# Side-chain substitutions in a minibinder against a Tsukamurella kinase

The target is a non-specific serine/threonine protein kinase from Tsukamurella.

Target sequence: MNAAVTTAAALLAVRGTLSAELVVDIVGAIADQLDSWATEGLVYGTVQSSEIDVLLDGDVLVAAALTGFPSPPEVLRPTVLMANARYIAPELLRGNPFSPSVDQYSLACTAFELMTGTEPFAAGTVAETMARAGRGVVPAADLPGDLGVVLATALAPDPHDRYESAGEFAAALRRAVWDHHAPG

Starting binder sequence: MKYLKIEFFSILLSNDSFGIRETIMLLYLLQVVFEAMEREEENGGEPDPSSLLKILEENIDVIEEEYPEYEDDEDYKEGVKLLKEAFGLEE

Predicted structure:
Amino acid sequence: MNAAVTTAAALLAVRGTLSAELVVDIVGAIADQLDSWATEGLVYGTVQSSEIDVLLDGDVLVAAALTGFPSPPEVLRPTVLMANARYIAPELLRGNPFSPSVDQYSLACTAFELMTGTEPFAAGTVAETMARAGRGVVPAADLPGDLGVVLATALAPDPHDRYESAGEFAAALRRAVWDHHAPG
Amino acid sequence: MKYLKIEFFSILLSNDSFGIRETIMLLYLLQVVFEAMEREEENGGEPDPSSLLKILEENIDVIEEEYPEYEDDEDYKEGVKLLKEAFGLEE
Repeated sequence: MNAAVTTAAALLAVRGTLSAELVVDIVGAIADQLDSWATEGLVYGTVQSSEIDVLLDGDVLVAAALTGFPSPPEVLRPTVLMANARYIAPELLRGNPFSPSVDQYSLACTAFELMTGTEPFAAGTVAETMARAGRGVVPAADLPGDLGVVLATALAPDPHDRYESAGEFAAALRRAVWDHHAPG
Repeated sequence: MKYLKIEFFSILLSNDSFGIRETIMLLYLLQVVFEAMEREEENGGEPDPSSLLKILEENIDVIEEEYPEYEDDEDYKEGVKLLKEAFGLEE
């Protein structure tokens, strides 16, 4: 067996960025996991690259999964969320309750990081990063085609402006990657 | 410094008045203080309370501009006061 298990974070550290094709495959697998939990009203809460195990055969994704467990929204502890401070959805800072849409947001932050090597709202301080996230201005200048639009939708400060599910985000992202590579 | 972090953390966890947004923000501000203290130690200095307070207040101002919900949040304000007391940042 030549397949190896690593985290998405470790893979990113070695490669600098991941190919758009690999990212959409990872995002699709994680979105399926998140949607399965969302049908039971469960939220993962800490989606980030260090929480994602990937199994590769060469450059081909065999499997990807979150390493932790989801919870009912009412028992999610704020201290767990501090492990993913830079990917916390802005509505939580405004006093809104947990919903599955927070996982879509964090997955979109993760997708952006995997594709670009940087965080979507990165600034010199955590406070400025959180302020940029609250405004929803995604630096999409280097993203080809509709990738920037798809990521900006999933990263919308208002959860009602996001995709209906993590799966719909993942499907839109895959379509944007396919259209980018299609002869025009 | 680890003991102070654990003590403040325990206060946040035991206080039913702190909801999610208060707890998240107070933990972020705690991280701001620790990062500032680490910078002072790397430069061979001892943490300066006036400098730490200035950094903390600058971060609070940025946050409250975008999230004005904290401006009238008395539980959050009490948490900030407790954070300042834990690190000797009050006058």

All structures and outcomes described here come from computational prediction, and none has been measured in an assay.

## 1. Glu69 to Leu

In silico, changing binder Glu69 to Leu sharply lowers affinity relative to the parent, the best design so far, which here is the starting sequence. Glu69, in helix 4, rests against target Arg94. The variant cannot be placed reliably on the target, so its contacts are unknown, but a purely hydrocarbon side chain is plausibly a poor neighbor for arginine's charged tip.

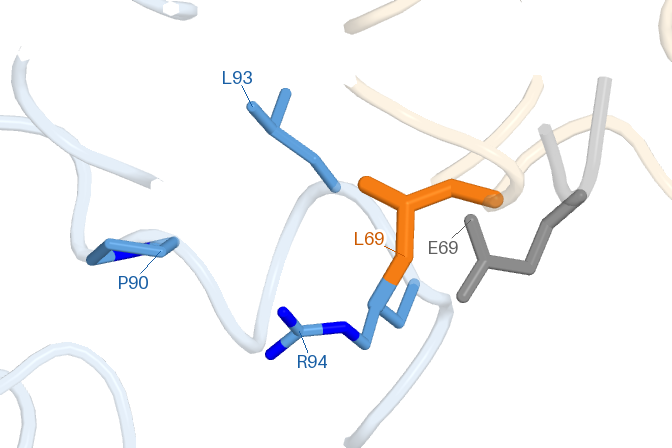
Glu69 to Leu, with the old side chain in gray, the new one in orange, and target Pro90, Leu93 and Arg94 in blue. Here and below, any dashes link polar atoms that lie close in one sampled model; some don't hold up in repeat predictions, and the text doesn't count them.

## 2. Thr23 to Val, Tyr28 to Ile, Glu69 to Asp

Thr23 to Val, Tyr28 to Ile and Glu69 to Asp together produce much looser predicted binding than the parent's. In the parent, Thr23 touches target Pro78 and Glu69 touches target Arg94. Binder Tyr28 lies among target Met82, Ala85, Ile88, Val126 and Met130, hydrogen bonding to the Ala85 backbone. The variant has no dependable pose, and the loss cannot be assigned to any one substitution.

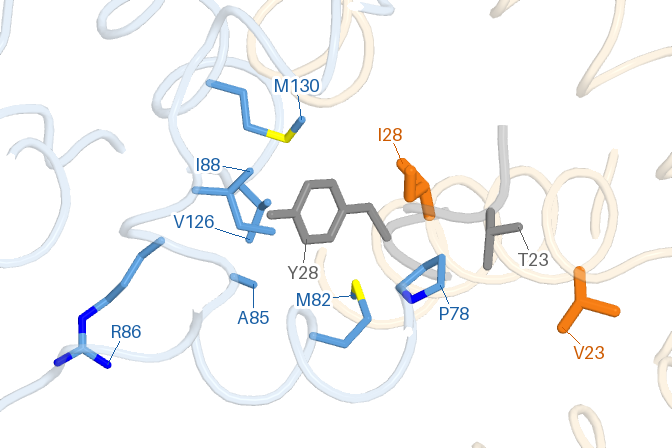
Tyr28 to Ile and Thr23 to Val, laid onto the parent's pose, near target Pro78, Met82, Ala85 and Met130.

## 3. Tyr67 to Leu

The computed verdict on Tyr67 to Leu is detrimental. From a binder loop, Tyr67 contacts target Leu93, Arg94 and Met130 and forms a hydrogen bond to the Met130 backbone. Leucine remains hydrophobic but has neither the flat ring nor the hydroxyl. Although the variant's placement is uncertain, the result suggests that hydrophobicity alone is insufficient here.

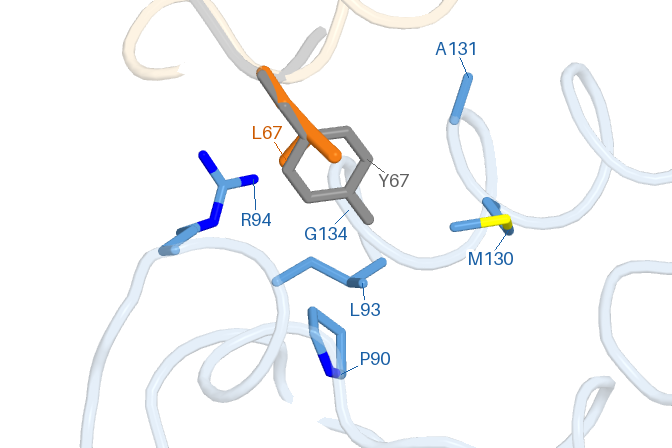
Tyr67 to Leu, laid onto the parent's pose, beside target Leu93, Arg94 and Met130.

## 4. Tyr67 to Val

Tyr67 to Val appears to impair modelled binding severely. No trustworthy arrangement of the complex emerges. Valine is shorter than leucine and fares worse, which suggests that this binder position needs enough reach to span target Leu93, Arg94 and Met130.

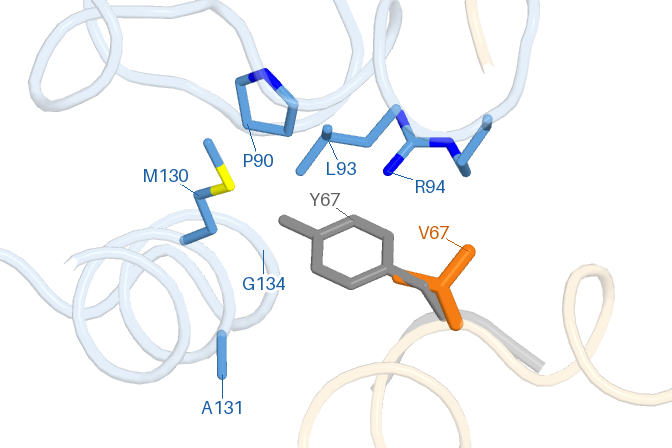
Tyr67 to Val, with target Pro90, Leu93, Arg94 and Met130.

## 5. Phe9 to Ser, Val62 to Phe, Ile63 to Trp

Against the target, Phe9 to Ser, Val62 to Phe and Ile63 to Trp make for a worse predicted binder. The parent's Phe9, in helix 1, meets target Thr79, while its Val62 and Ile63, in helix 3, both meet target Ala127. Large rings may crowd that close approach, or the shortened side chain in helix 1 may be responsible. Without a reliable pose or separate substitutions, the question stays open.

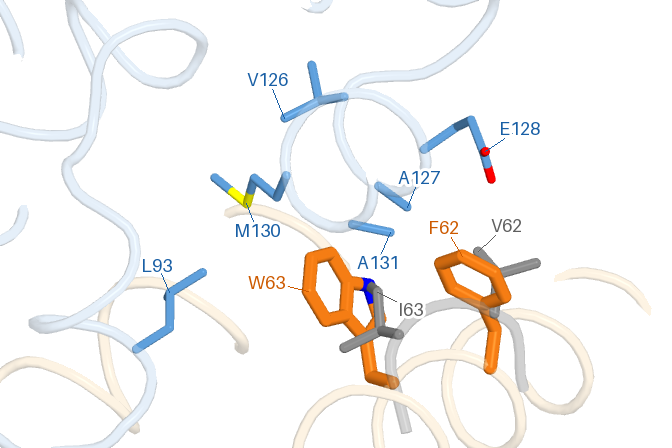
Val62 to Phe and Ile63 to Trp, near target Val126, Ala127, Glu128 and Met130.

## 6. Ile20 to Tyr, Asn59 to Trp, Glu69 to Trp

With Ile20 to Tyr, Asn59 to Trp and Glu69 to Trp, computed affinity falls far below the parent's. The original residues touch separate parts of the target: Ile20 meets its Pro78 and Phe98, Asn59 its Ala127, and Glu69 its Arg94. Every replacement is a bulky aromatic, so crowding is a reasonable guess, but the complex is too uncertain to show where.

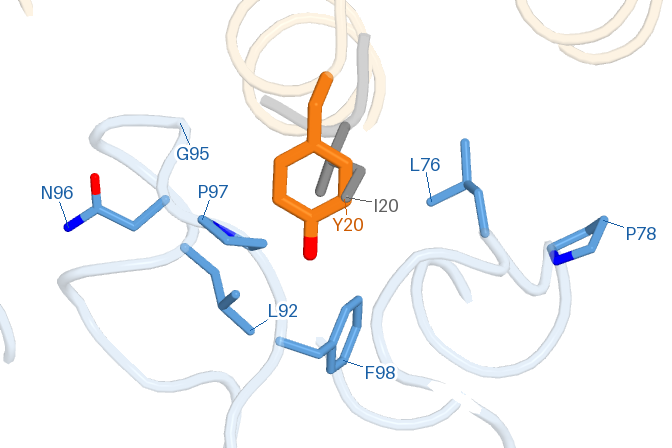
Ile20 to Tyr, with target Leu76, Pro78, Leu92 and Phe98.

## 7. Tyr67 to Leu, Tyr70 to Leu

Compared with the parent, Tyr67 to Leu with Tyr70 to Leu is predicted to bind far more loosely. Both binder tyrosines hydrogen bond to the target backbone, Tyr67 at Met130 and Tyr70 at Leu93. Leucine side chains can make neither bond, and the variant finds no convincing position. Because the pair fares worse than Tyr67 to Leu alone, Tyr70 in helix 4 probably makes its own contribution.

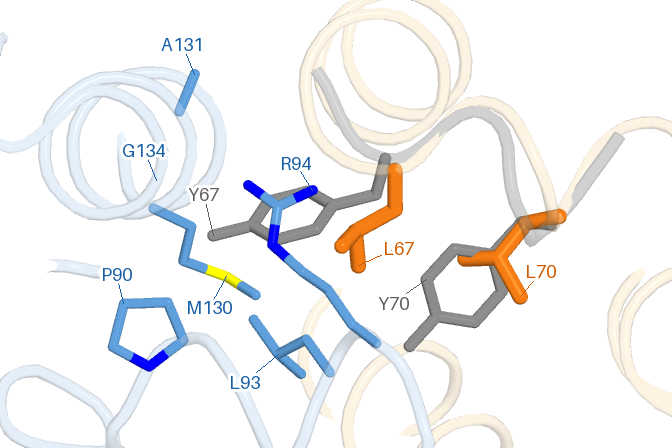
Tyr67 to Leu and Tyr70 to Leu, laid onto the parent's pose, with target Leu93, Arg94 and Met130.

## 8. Thr23 to Ile, Asn59 to Tyr, Glu66 to Phe

The calculation judges Thr23 to Ile, Asn59 to Tyr and Glu66 to Phe strongly detrimental as a set. Binder Thr23 and Asn59 touch target Pro78 and Ala127, respectively. Binder Glu66, in helix 3, forms salt bridges with target Arg94 and Arg135, which phenylalanine cannot do. Lost charge pairing is a plausible cause, though it is not isolated and the new contacts are unresolved.

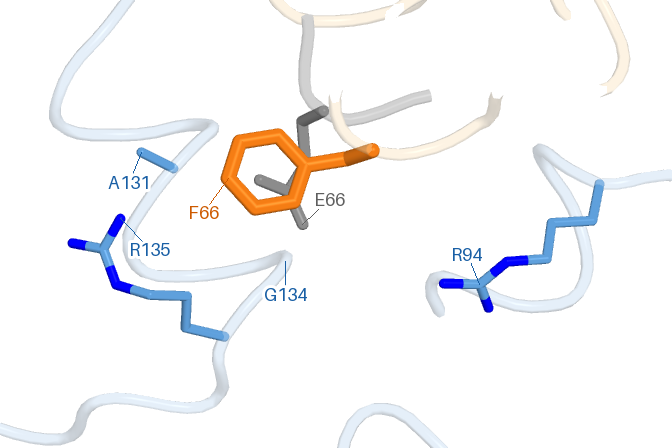
Glu66 to Phe, with target Arg94, Ala131, Gly134 and Arg135.

## 9. Tyr28 to Trp, Val62 to Asn, Tyr67 to Phe

Tyr28 to Trp, Val62 to Asn and Tyr67 to Phe appear to weaken predicted binding greatly. The set enlarges the ring beside target Met82 and Ile88, brings a polar amide toward target Ala127, and removes the hydroxyl that bonds to the backbone of target Met130. No credible pose distinguishes these effects. The starting design remains the parent.

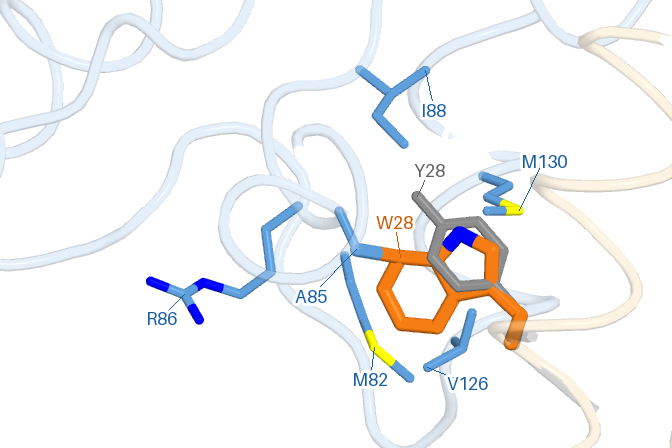
Tyr28 to Trp, among target Met82, Ala85, Ile88, Val126 and Met130.

## 10. Met1 to Leu, Arg21 to His

Met1 to Leu and Arg21 to His make for a better predicted binder, and both are carried forward. Binder position 1 has no persistent target contact before or after. In helix 2, His21 keeps the arginine's contacts with target Leu93 and Gly95 and adds target Arg94. Nearby, binder Ile20 gains target Leu76 and Leu81, and binder Ile24 gains target Pro78.

A compact, mostly neutral ring may sit more comfortably beside target Arg94 than another positive charge does. That makes His21 the likelier contributor, although the two substitutions are not tested apart.

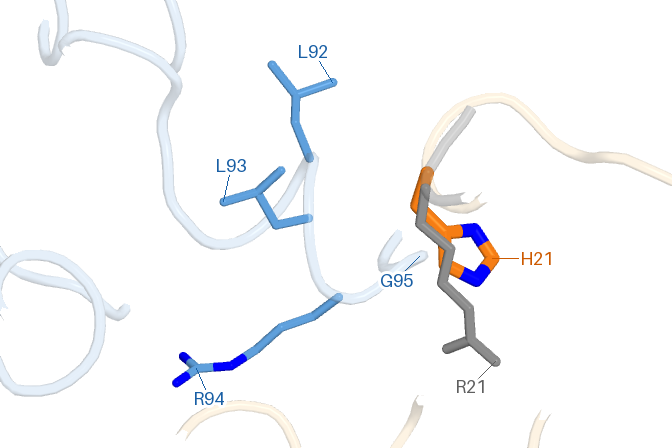
Arg21 to His, beside target Leu92, Leu93, Arg94 and Gly95.

## 11. His21 to Asp

In silico, the His21 to Asp variant's affinity declines steeply from that of the new parent. Aspartate still touches target Leu93 and Gly95 but loses target Arg94, and binder Ile20 loses target Leu76. The nearby opposite charge thus yields no salt bridge. The short carboxylate may be giving up water without gaining a partner.

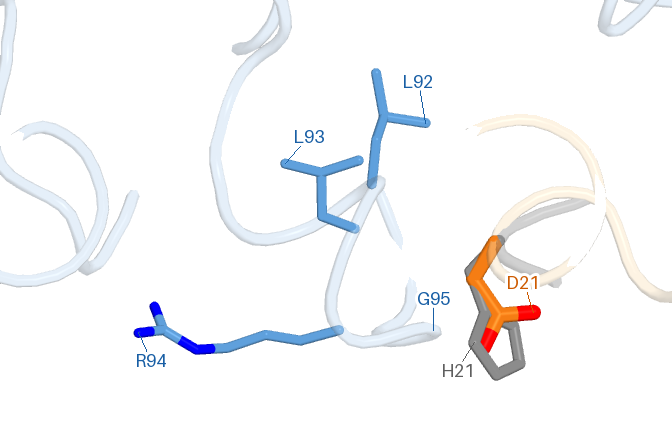
His21 to Asp, with target Leu93, Arg94 and Gly95.

## 12. His21 to Tyr, Leu27 to Glu, Ile63 to Arg

His21 to Tyr, Leu27 to Glu and Ile63 to Arg produce far looser modelled binding than the parent's. Binder Leu27 lies against target Pro78 and Thr79, and binder Ile63 against target Ala127, so the variant introduces charges at largely nonpolar contacts. It also enlarges the ring beside target Leu93, Arg94 and Gly95. Any of these changes could be costly, and the variant cannot be positioned with confidence.

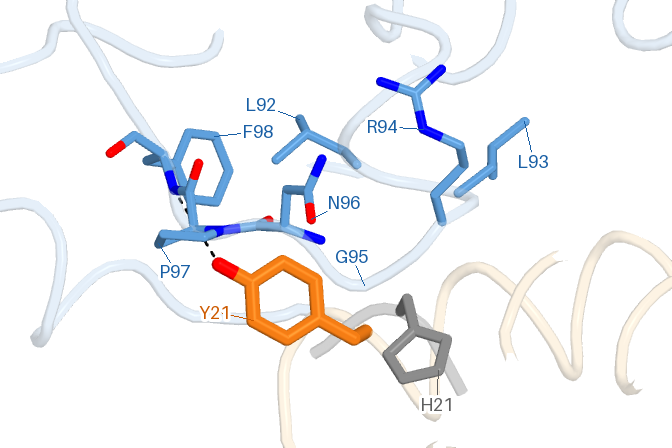
His21 to Tyr, near target Leu93, Arg94, Gly95 and Phe98.

## 13. Val62 to Ile, Glu66 to Asp

For Val62 to Ile with Glu66 to Asp, the predicted effect is detrimental. Binder position 62 touches target Ala127 and Glu128 either way. Asp66 keeps the salt bridge to target Arg135 but loses the one to target Arg94, along with the target's Gly134 contact and Arg135 backbone hydrogen bond. Binder Ile20 also loses target Leu76. Aspartate is one methylene shorter than glutamate, so the contacts suggest that reach matters as well as charge.

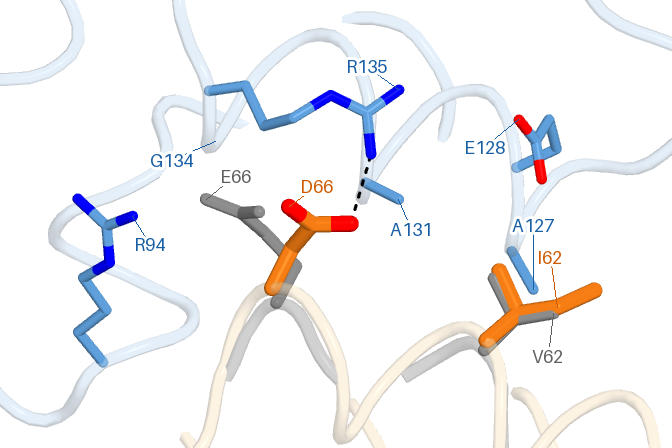
Glu66 to Asp and Val62 to Ile, with target Arg94, Ala127, Glu128 and Arg135.

## 14. Ile20 to Met, Thr23 to Ile, Ile24 to Leu

Ile20 to Met, Thr23 to Ile and Ile24 to Leu appear to improve computed binding, and this variant becomes the parent. Met20 retains target Leu76, Pro78 and Leu81, and Ile23 retains target Pro78. Leu24 keeps target Pro78 and Leu81 while adding the target's Met82, Leu92 and Leu93. Elsewhere, binder Tyr28 regains target Ala85 and Ile88, including its backbone hydrogen bond, and binder Leu27 loses target Pro78.

Leucine branches farther from the backbone than isoleucine and may fit this hydrophobic patch better, but the gain belongs to the three substitutions together.

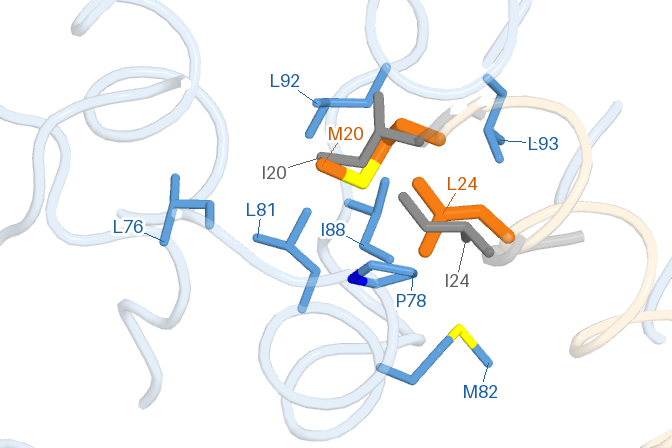
Ile24 to Leu and Ile20 to Met, among target Leu76, Pro78, Leu81, Met82, Leu92 and Leu93.

## 15. Leu27 to Lys, Glu66 to Gln

Leu27 to Lys and Glu66 to Gln are expected to make a much worse binder. Gln66 stays against target Ala131 and Gly134, but its neutral amide forfeits the salt bridges to target Arg94 and Arg135. Lys27 keeps target Met82 and adds target Leu81, bringing a charge to hydrophobic neighbors. Among other shifts, binder Leu24 loses target Pro78 and Met82 while gaining target Ile88. Lost charge pairing and disturbed packing may both contribute.

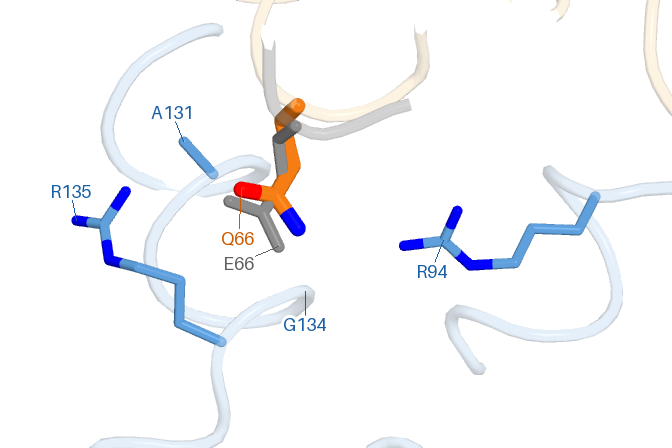
Glu66 to Gln, with target Arg94, Ala131, Gly134 and Arg135.

## 16. Tyr28 to Ile

The Tyr28 to Ile variant's computed affinity improves over the parent's, and the substitution is kept. Ile28 gives up target Ala85 and Ile88, including the backbone hydrogen bond, but holds target Met82, Leu93, Val126 and Met130 and adds target Ala127. Binder Leu27 gains target Pro78 and Thr79, and binder Met25 trades target Met130 for Leu93. Binder Val32 loses target Val126, and binder Asn59 loses a hydrogen bond to the backbone of target Ala127.

A smaller hydrophobic side chain may let helix 2 settle more favorably. The same substitution appears in variant 2, whose loss therefore probably reflects its companion substitutions or its different parent.

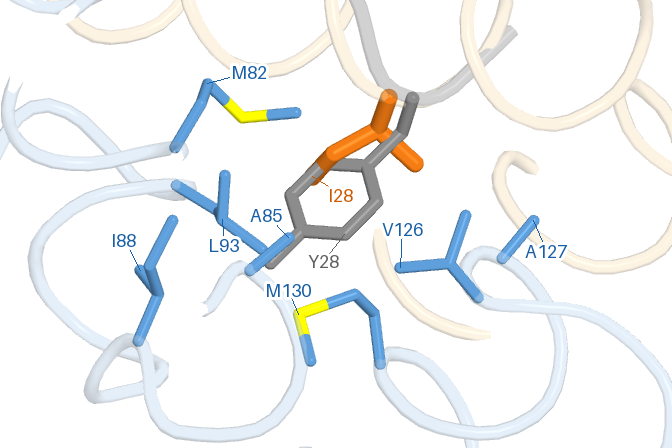
Tyr28 to Ile, among target Met82, Leu93, Val126, Ala127 and Met130.

## 17. Tyr67 to Phe, Glu69 to His

Tyr67 to Phe with Glu69 to His produces predicted binding about equal to the parent's, and neither is adopted. Phe67 retains target Leu93, Arg94 and Met130 without the backbone hydrogen bond. Whereas Glu69 only grazes target Arg94, His69 rests against it and hydrogen bonds to the backbone of target Leu93. Binder Phe9 gains target Thr79, and binder Tyr70 loses its packing against target Leu93. The ring at position 67 seems more important than its hydroxyl, although His69 could be offsetting a loss.

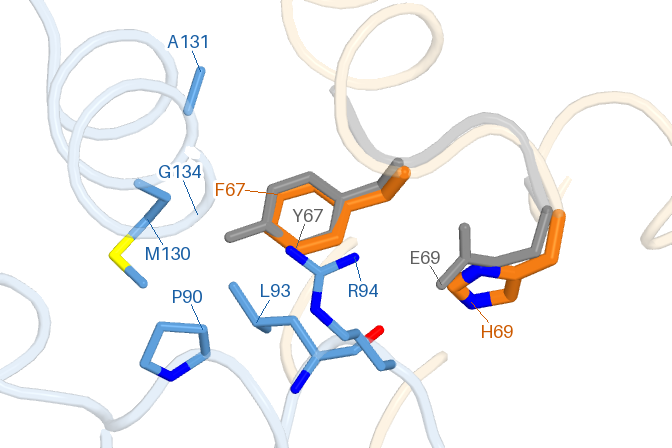
Tyr67 to Phe and Glu69 to His, beside target Leu93, Arg94 and Met130.

## 18. Phe9 to Tyr, Glu69 to His

Phe9 to Tyr and Glu69 to His make for an essentially unchanged binder in the prediction, so the parent stands. Neither ring at binder position 9 contacts the target consistently. His69 again meets target Arg94 and bonds to the backbone of target Leu93, while binder His21 loses Arg94. An added hydrogen bond need not bring a net gain.

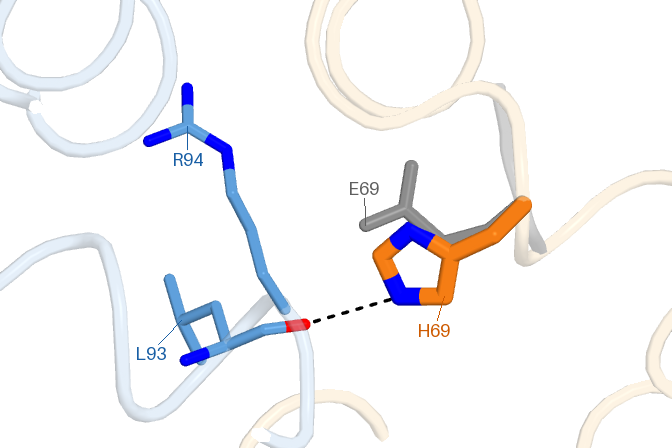
Glu69 to His, with target Leu93 and Arg94.

## The resulting design

Variant 16 is the best overall, with far better predicted binding than the starting design and a confidently modelled interface. It carries Met1 to Leu, Ile20 to Met, Arg21 to His, Thr23 to Ile, Ile24 to Leu and Tyr28 to Ile.

Final binder sequence: LKYLKIEFFSILLSNDSFGMHEILMLLILLQVVFEAMEREEENGGEPDPSSLLKILEENIDVIEEEYPEYEDDEDYKEGVKLLKEAFGLEE

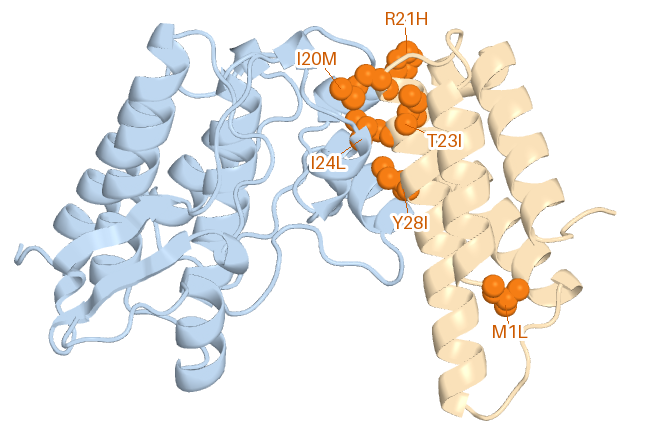
The whole final complex, with the target in pale blue, the binder in pale orange, and side chains that differ from the start as orange spheres.

## What the target asks of a binder

The predictions favor a nonpolar face of moderate bulk on binder helix 2. Met20, Ile23, Leu24, Leu27 and Ile28 together cover a target surface that includes Pro78, Leu81, Met82, Leu93 and Met130. At its edge, histidine is the best-supported choice at binder position 21, next to target Arg94.

On helix 3, they favor retaining Asn59, Val62 and Ile63 near target Ala127 and Glu128, along with Glu66, whose length and negative charge appear to suit target Arg94 and Arg135. Beyond it, they favor an aromatic ring at binder position 67 and a tyrosine at 70 that bonds to the backbone of target Leu93.

The single substitutions argue against aspartate at binder position 21, leucine or valine at 67, and leucine at 69. Combined substitutions argue, less specifically, against charges at 27 and 63, large aromatics facing target Ala127, and shortening or neutralizing Glu66.